Substitutions in an antibody Fv designed against a Pseudomonadota phosphatase

The target was a phosphatase from Pseudomonadota, possibly a single domain of it: MNHPPKEHAQRVVESFSRIISASAATHIGQKHMLELQWLIESAIANAVHEELQQITHQVDKLSGALHHAAKRFEPNQPAE

The starting Fv, numbered sequentially along its heavy (H:) and light (L:) chains, was: VH: EVQLVESGGSVVQPGRALRLSCAASGITSDIASMYWVRQAPGKGLEWLGVIQPYLRKKYYADSVKGRFTISRDNSKNTLYLQMNSLRIEDTAVYYCAKNKDPTSPDAYAIAVWGQGTTVTVSS VL: QSVLTQPRSVSGSPGQSVTISCTGTSSDIGLFTYVSWYQQHPGKAPKFMIYDDSNRPSGVPDRFSGSKSGNTASLIISGLQAEDEADYYCSSLYGHIYVVFGGGTQLTVL

The predicted pose of the binder on its target:
């Protein structure tokens, strides 16, 4: 436990294994199932990372806007 | 067994460019991530970047972003590091490295390392 | 760029145990990260010692063990031997995306 992208990838592959026939599972093989799991984990980790970067950027922009607004009310501030 | 062999290290002047190669031999999988790591003389290990099997996504350390580019030629089983605008602080031993096969219990670690190739940037 | 914090040096006598700590932020050592440990003798490439926080690869003696609690990982070396004298690095792999290394710890066996 403690690695959410890994845990979710494992669950996806397990769910997929229950959907396909025993013949299909045998043809794919455990090696390729683990390779798929790795790709799914990478996809989840990349998606989360990219979204967190986007959110961080938006928070930085908001912080700057609030700081700029706060300066308008400071006594004897230089123009701008 | 997978072996990684770096090449292309040399002595170059600041501002110049250099391309390093990393040849992979043995049974290799397109599925493993590959990494560049360097070590300046008397200093620690510094991660430089990665190329992933997922969509060939690339990430770089801030220290080299914009100057270094990672690429991979799967037909030649070779990883490259293009280094532009070299600086004296880029002097180091450069290692390529990779994760093991996904079927390995230690697949989540950077377990396979080359011997390194030395880059010296001096005037 | 962040660097995981390790003590600069540690020492111990043959047969003793030492612990090397590795501390990061919650983003450096957390839910999406895999901690590994590497041993490096002078002039050699790093040798892979511990993966996935606490597991040993085949061929690594069982006197090497790893753990992780909160944002701190630890390498414990019991039964110190002369050949354990080396530099030790922790690393944290974020979801197959990037790696943060520790600054390294020089272990001296007295």
């Amino acid at each position: 436990m403690n690695h959410p992208p890994k845990e979710h990838a494992q669950r996806v592959v397990e769910s997929f294994s229950r959907i396909i026939s025993a013949s299909a599972a045998t043809h794919i093989g455990q090696k390729h199932m683990l390779e798929l799991q790795w790709l799914i984990e990478s996809a989840i980790a990349n998606a989360v990372h990219e979204e967190l970067q986007q959110i961080t950027h938006q928070v930085d922009k908001l912080s700057g806007a609030l700081h700029h607004a706060a300066k308008r009310f400071e006594p004897n501030q230089p123009a701008e | 067994e997978v072996q990684l062999v770096e090449s292309g290290g040399s002595v170059v002047q600041p501002g110049r460019a250099l391309r390093l190669s990393c040849a992979a031999s043995g049974i290799t999988s397109d599925i493993a991530s590959m990494y560049w790591v360097r070590q300046a003389p008397g200093k620690g290990l510094e991660w430089l970047g990665v190329i992933q099997p997922y969509l060939r996504k690339k990430y770089y350390a801030d220290s080299v972003k914009g100057r270094f580019t990672i690429s991979r030629d799967n037909s030649k089983n070779t990883l490259y590091l293009q280094m532009n605008s070299l600086r004296i602080e880029d002097t180091a031993v450069y290692y390529c490295a990779k994760n093991k096969d996904p079927t390995s219990p230690d697949a989540y670690a950077i377990a396979v390392w080359g011997q390194g190739t030395t880059v010296t940037v001096s005037s | 760029q962040s660097v995981l914090t390790q003590p600069r040096s540690v020492s111990g006598s043959p047969g003793q145990s030492v612990t090397i700590s590795c501390t990061g932020t919650s983003s450096d050592i957390g839910l999406f990260t895999y901690v590994s440990w590497y041993q490096q003798h002078p002039g050699k490439a790093p040798k892979f010692m511990i993966y996935d926080d606490s597991n040993r690869p085949s061929g690594v003696p069982d006197r090497f063990s790893g753990s992780k609690s909160g944002n701190t990982a630890s390498l414990i070396i019991s039964g110190l031997q002369a050949e354990d004298e080396a530099d030790y690095y922790c690393s944290s792999l974020y979801g197959h995306i990037y790696v943060v290394f520790g600054g390294g710890t020089q272990l001296t066996v007295l």

All structures and effects on binding described here came from a prediction model, and none was measured in a laboratory.

The first mutant changed L:tyrosine 94 to lysine and L:tyrosine 98 to asparagine, and it ranked worse than the starting design. Both CDR-L3 rings had rested against the target's His49. The model could not place the mutant reliably, so the loss of aromatic packing was only a plausible explanation.

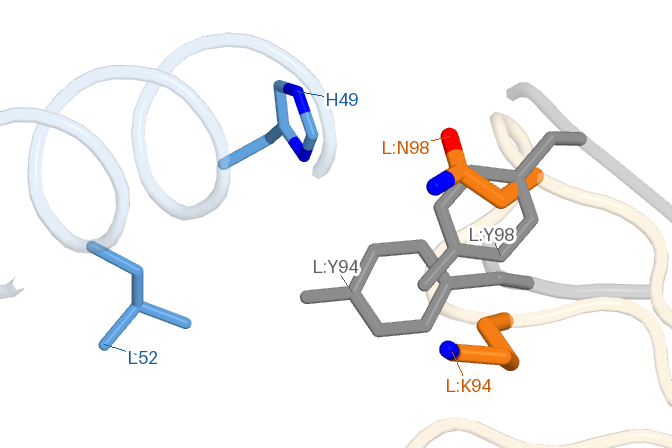
L:tyrosine 94 to lysine and L:tyrosine 98 to asparagine near His49 and Leu52, with old side chains gray, new ones orange and target residues blue. Throughout, dashed lines are the polar contacts of just the one model drawn; the text follows the consensus of the predictions, so the two can differ.

Changing H:tyrosine 108 to arginine and L:leucine 31 to arginine gave a design that was superior by the score. In CDR-H3, H:Arg108 turned the tyrosine's hydrogen bond to the target's Glu41 into a salt bridge and still lay against Lys6 and Trp38, despite sharing the lysine's charge. In CDR-L1, the leucine had only grazed the target's N-terminus, whereas L:Arg31 hydrogen-bonded to the Met1 backbone and, through its own backbone, to His3. Either could have helped, and both entered the parent sequence.

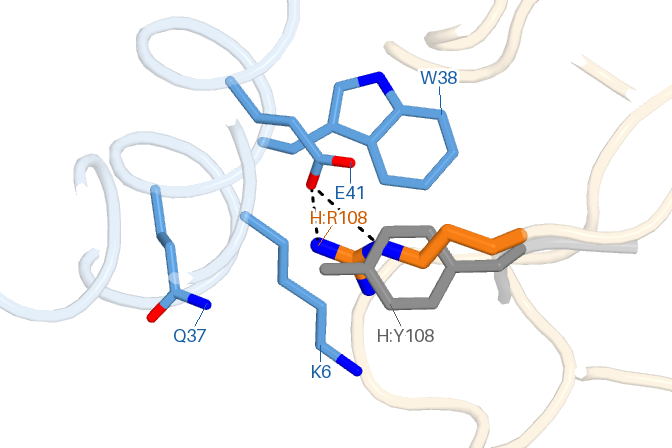
H:tyrosine 108 to arginine with the target's Lys6, Gln37, Trp38 and Glu41.

With H:alanine 107 to serine and L:histidine 96 to serine, the Fv was expected to be a weaker binder. H:Ser107 met the target's Trp38 much as alanine had. The larger change was in CDR-L3, where histidine had packed against Trp38 and Glu41 and hydrogen-bonded to Glu41 and Ser42. Serine hardly reached Trp38, suggesting that it was too small for the site.

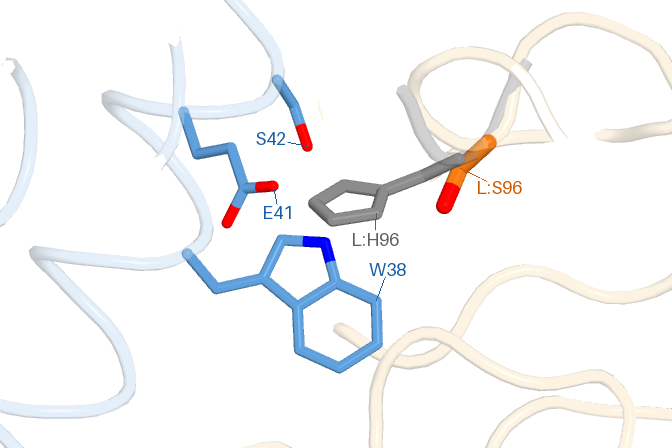
L:histidine 96 to serine with the target's Trp38, Glu41 and Ser42.

The pairing of H:asparagine 99 to threonine with L:tyrosine 94 to glutamate ranked worse than the parent sequence. The old residues had leaned on the target's Trp38 and His49 respectively, and neither replacement held a steady contact. H:Ile31, L:Arg31 and L:Ile97 lost interactions too, so the disturbance appeared to spread.

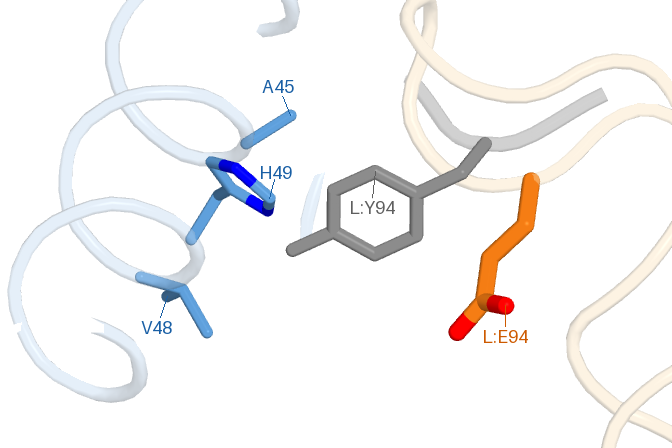
L:tyrosine 94 to glutamate with the target's Ala45, Val48 and His49.

Two CDR-L1 substitutions, L:phenylalanine 32 to leucine and L:tyrosine 34 to threonine, left the ranking about level. Leucine kept the target's Pro4 but let go of Pro5. Threonine gave up the tyrosine's packing on His3 and Lys6 and its hydrogen bond to Glu41. The contacts did not explain why these losses were tolerated, and the parent sequence was retained.

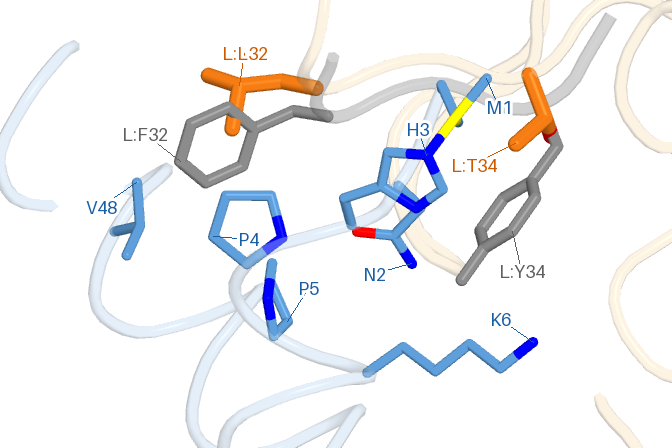
L:phenylalanine 32 to leucine and L:tyrosine 34 to threonine with the target's Met1 through Lys6 and Val48.

A mutant carrying H:lysine 57 to histidine and H:arginine 108 to tryptophan was far inferior by the score. The lysine and arginine had formed salt bridges with the target's Glu50 and Glu41 respectively. No dependable structure emerged, but removing both positive charges opposite those glutamates was a likely cause.

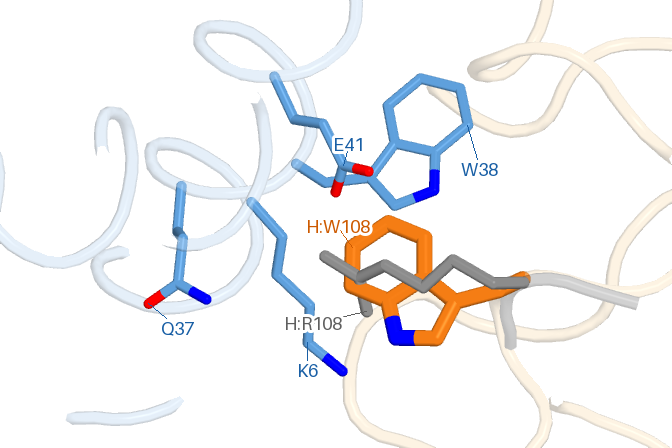
H:arginine 108 to tryptophan with the target's Lys6, Gln37, Trp38 and Glu41.

Substituting L:arginine 31 to lysine and L:isoleucine 97 to threonine produced a mutant expected to bind more weakly. Lysine preserved the charge and the backbone pairing with the target's His3, and packed on Pro4, but lacked arginine's hydrogen bond to Met1. Isoleucine had covered Ala45, Asn46 and His49, while the smaller, more polar threonine only brushed Asn46. Either loss may have mattered.

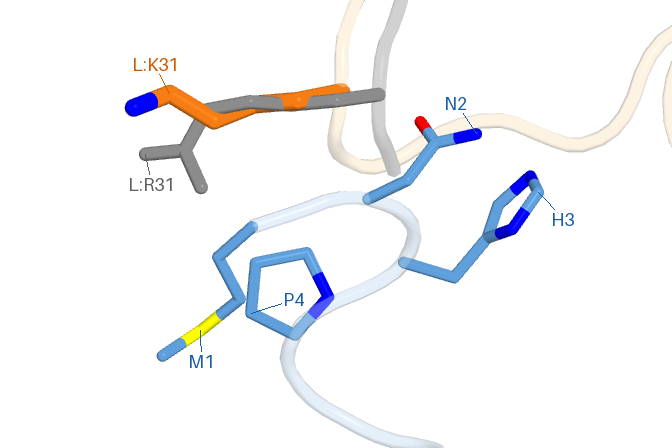
L:arginine 31 to lysine with the target's Met1, Asn2, His3 and Pro4.

The mutant with H:tyrosine 54 to phenylalanine and L:histidine 96 to phenylalanine ranked better. In CDR-H2, the ring at H:54 moved from the target's Ser42, Ala43 and Asn46 to the hydrophobic Leu39, where H:Leu55 joined it. L:Phe96 gave up the histidine's hydrogen bonds but packed against Trp38, Glu41 and Ser42. H:Gln52 switched its hydrogen bond from Asn46 to Ser42, the L:Gly95 backbone also bonded to Ser42, and the salt bridge from H:Lys57 to Glu50 disappeared. Better nonpolar packing seemed to outweigh the lost polar contacts, and both substitutions were carried forward.

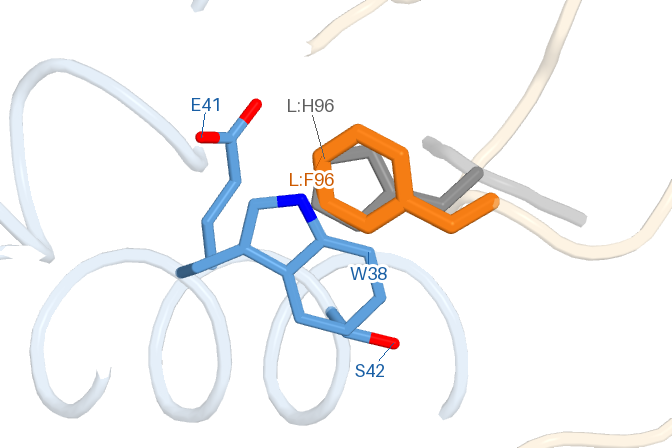
L:histidine 96 to phenylalanine with the target's Trp38, Glu41 and Ser42.

Introducing L:tyrosine 34 to histidine and L:tyrosine 94 to serine made the design rank far worse than the new parent sequence. L:Tyr34 had touched the target's His3 and hydrogen-bonded to Glu41, while L:Tyr94 had packed on Ala45 and His49 and bonded to the Ala45 backbone. Shorter side chains may have failed to span those gaps, though the predicted complex was too uncertain to tell.

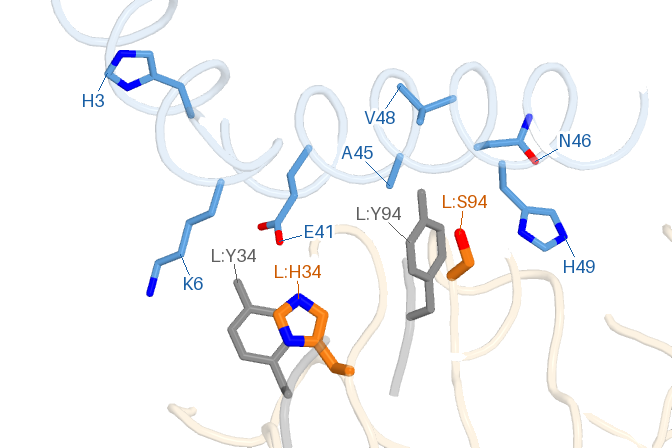
L:tyrosine 34 to histidine and L:tyrosine 94 to serine with target residues including His3, Glu41, Ala45 and His49.

After H:alanine 107 to glycine and L:glycine 95 to aspartate, the Fv was expected to be a much weaker binder. The alanine had made only slight contact with the target's Trp38, but the L:Gly95 backbone had hydrogen-bonded to Ser42 and Asn46. No trustworthy binding mode was found. One possibility was that such a close approach to the helix left no room for a side chain.

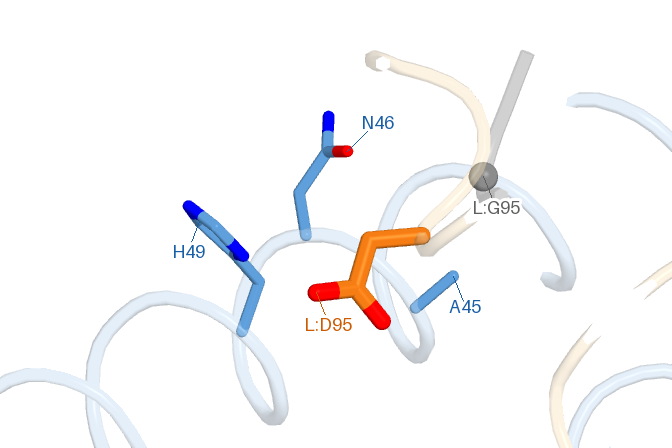
L:glycine 95 to aspartate with the target's Ala45, Asn46 and His49.

Combining H:threonine 103 to methionine with L:phenylalanine 32 to leucine proved far inferior by the score. Methionine kept the threonine's contacts with the target's Lys31 and Leu34 and added Gln30. Leucine still met Pro4 and Pro5, although its backbone no longer bonded to His3. These local changes hardly explained so large a drop. It may have owed more to H:Leu55 leaving Leu39 and L:Gly95 losing its bond to Ser42.

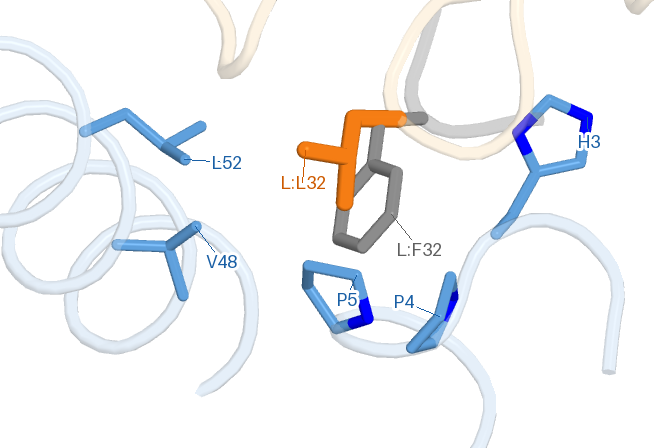
L:phenylalanine 32 to leucine with the target's His3, Pro4, Pro5, Val48 and Leu52.

The substitutions H:alanine 107 to glutamine and L:phenylalanine 96 to methionine together ranked far worse. Glutamine made fuller contact with the target's Trp38, and methionine kept the phenylalanine's partners while adding Ala45. However, H:Gln52 lost its bond to Ser42, H:Leu55 left Leu39, and L:Tyr94 lost its bond to Ala45. A bulkier residue at H:107 or a flexible chain in place of the ring may have shifted how the Fv sat.

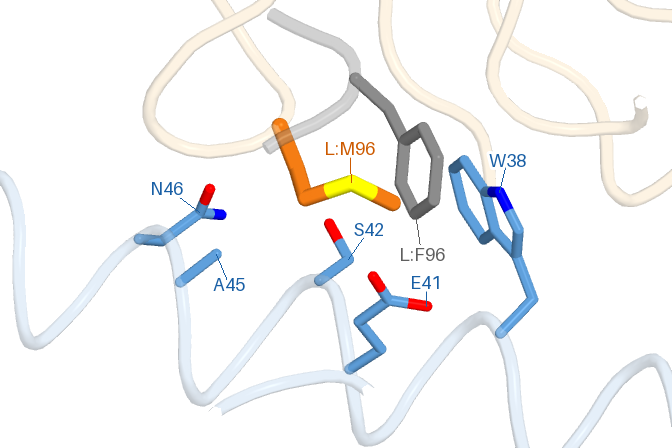
L:phenylalanine 96 to methionine with the target's Trp38, Glu41, Ser42, Ala45 and Asn46.

A much weaker binder was predicted when L:tyrosine 94 to glutamate accompanied L:phenylalanine 96 to histidine. Glutamate lost the tyrosine's hold on the target's Ala45 and scarcely met His49. The restored histidine kept its packing and bonded to Glu41 again, and L:Asp52 gained a salt bridge to Lys6. Yet heavy-chain contacts with Trp38, Leu39 and Ser42 were lost, and the new polar interactions apparently could not compensate.

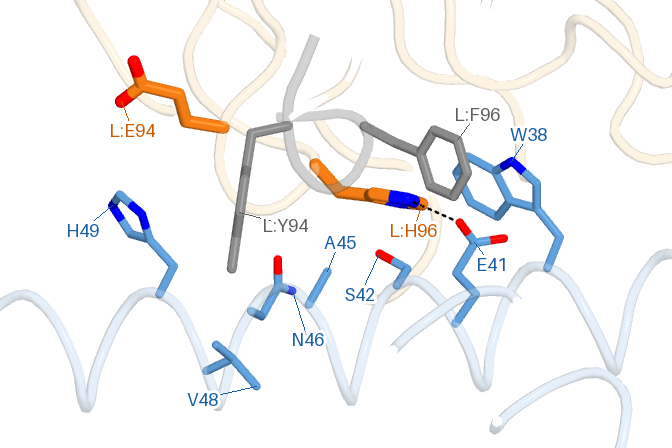
L:tyrosine 94 to glutamate and L:phenylalanine 96 to histidine with target residues including Trp38, Glu41, Ala45 and His49.

Moving a hydroxyl within CDR-L1, through L:phenylalanine 32 to tyrosine and L:tyrosine 34 to phenylalanine, was inferior by the score. The rings still packed on the target's His3, Pro4 and Pro5, but L:32 lost its backbone bond to His3 and L:34 could no longer bond to Glu41. H:Gln52 and H:Lys57 regained their earlier partners, Asn46 and Glu50. The missing Glu41 bond was a doubtful explanation on its own, since an earlier parent sequence had tolerated its loss.

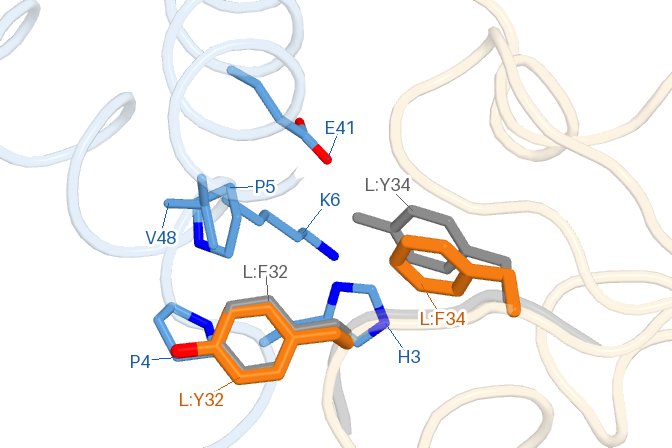
L:phenylalanine 32 to tyrosine and L:tyrosine 34 to phenylalanine with target residues including His3, Pro4, Pro5 and Glu41.

The design bearing L:threonine 33 to arginine and L:glycine 95 to leucine ranked far below the parent sequence. Arginine, like threonine, only skimmed the target's His3. Leucine packed on Ala45 and Val48 but forfeited the glycine's backbone bonds to Ser42 and Asn46, while H:Phe54 and H:Leu55 both came off Leu39. As with aspartate, this suggested that a side chain at L:95 obstructed the close fit.

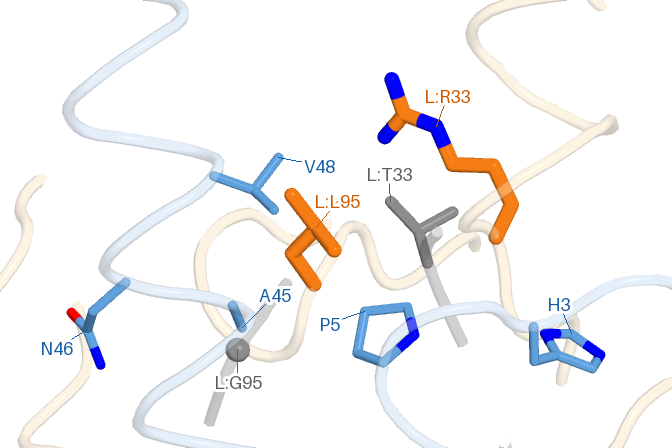
L:threonine 33 to arginine and L:glycine 95 to leucine with the target's His3, Pro5, Ala45, Asn46 and Val48.

With H:alanine 32 to valine and L:proline 57 to alanine, the mutant was expected to be a stronger binder. In CDR-H1, valine packed against the target's Trp38, which alanine had hardly reached. H:Asn99 also settled against Trp38, and L:Tyr34 against Glu41. Neither residue at L:57, in CDR-L2, made steady contact with the target, so valine was the likelier contributor, although it was not tested alone. Both joined the parent sequence.

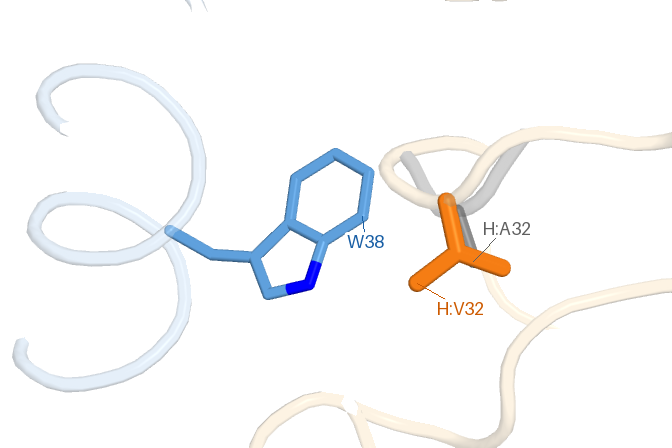
H:alanine 32 to valine with the target's Trp38.

Making H:isoleucine 31 to asparagine alongside L:phenylalanine 32 to leucine gave a mutant that ranked worse. Isoleucine had packed against the target's Glu35, Trp38 and Leu39, whereas asparagine offered only a hydrogen bond to Glu35, and H:Leu55 lost Leu39 as well. L:Leu32 kept both proline contacts, which pointed toward the polar residue on a hydrophobic patch as the problem.

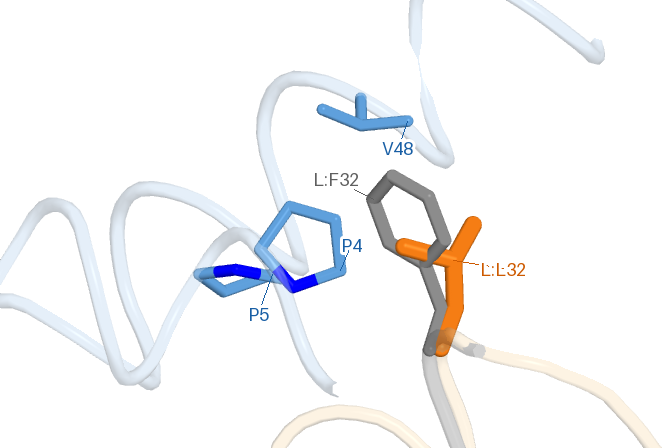
L:phenylalanine 32 to leucine with the target's Pro4, Pro5 and Val48.

The combination of H:asparagine 99 to serine and L:tyrosine 98 to histidine was far inferior by the score. Serine lost the asparagine's contact with the target's Trp38, and histidine only grazed His49, where tyrosine had packed. H:Pro53 and H:Phe54 moved onto Trp38, but H:Ile31 lost Glu35, Trp38 and Leu39. The smaller side chains seemed to let the interface rearrange unfavorably.

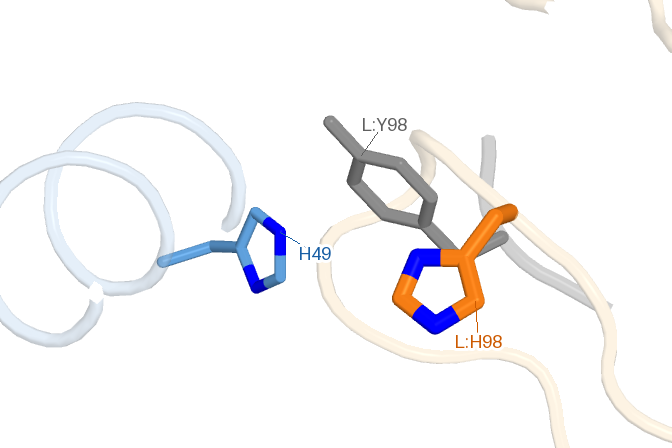
L:tyrosine 98 to histidine with the target's His49.

The best design overall added six substitutions to the starting Fv, giving H:Val32, H:Phe54, H:Arg108, L:Arg31, L:Ala57 and L:Phe96. It ranked far better than the start, although its predicted interface was only moderately confident. Its sequence was: VH: EVQLVESGGSVVQPGRALRLSCAASGITSDIVSMYWVRQAPGKGLEWLGVIQPFLRKKYYADSVKGRFTISRDNSKNTLYLQMNSLRIEDTAVYYCAKNKDPTSPDARAIAVWGQGTTVTVSS VL: QSVLTQPRSVSGSPGQSVTISCTGTSSDIGRFTYVSWYQQHPGKAPKFMIYDDSNRASGVPDRFSGSKSGNTASLIISGLQAEDEADYYCSSLYGFIYVVFGGGTQLTVL

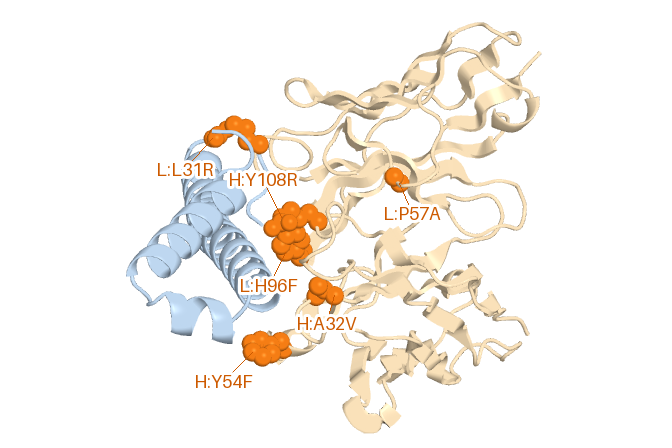
The final complex, with the target pale blue, the binder pale orange and side chains that differ from the start shown as orange spheres.

The predictions favored a binder that enclosed the target's Trp38 and Leu39 with nonpolar side chains: H:Ile31, H:Val32, H:Phe54, H:Leu55, H:Pro102 and the ring of L:Phe96, supported by H:Asn99. Glu41 was best met by the positive H:Arg108, with L:Tyr34 supplying a hydrogen bond. Ser42 took hydrogen bonds from H:Gln52 and the backbone of L:Gly95, a position that seemed to need glycine. Farther along the helix, Ala45, Asn46 and His49 suited the large side chains of L:Tyr94, L:Ile97 and L:Tyr98. At the target's N-terminus, L:Arg31 provided hydrogen bonds and L:Phe32 covered the prolines.

The predictions disfavored small or charged replacements for the CDR-L3 tyrosines, side chains at L:95, a polar residue at H:31, serine or threonine at H:99, and removing the positive charges at H:57 and H:108 together. Added contacts tended not to pay when packing on Leu39 was lost. Because every mutant carried two substitutions, these preferences remained inferences about the individual positions.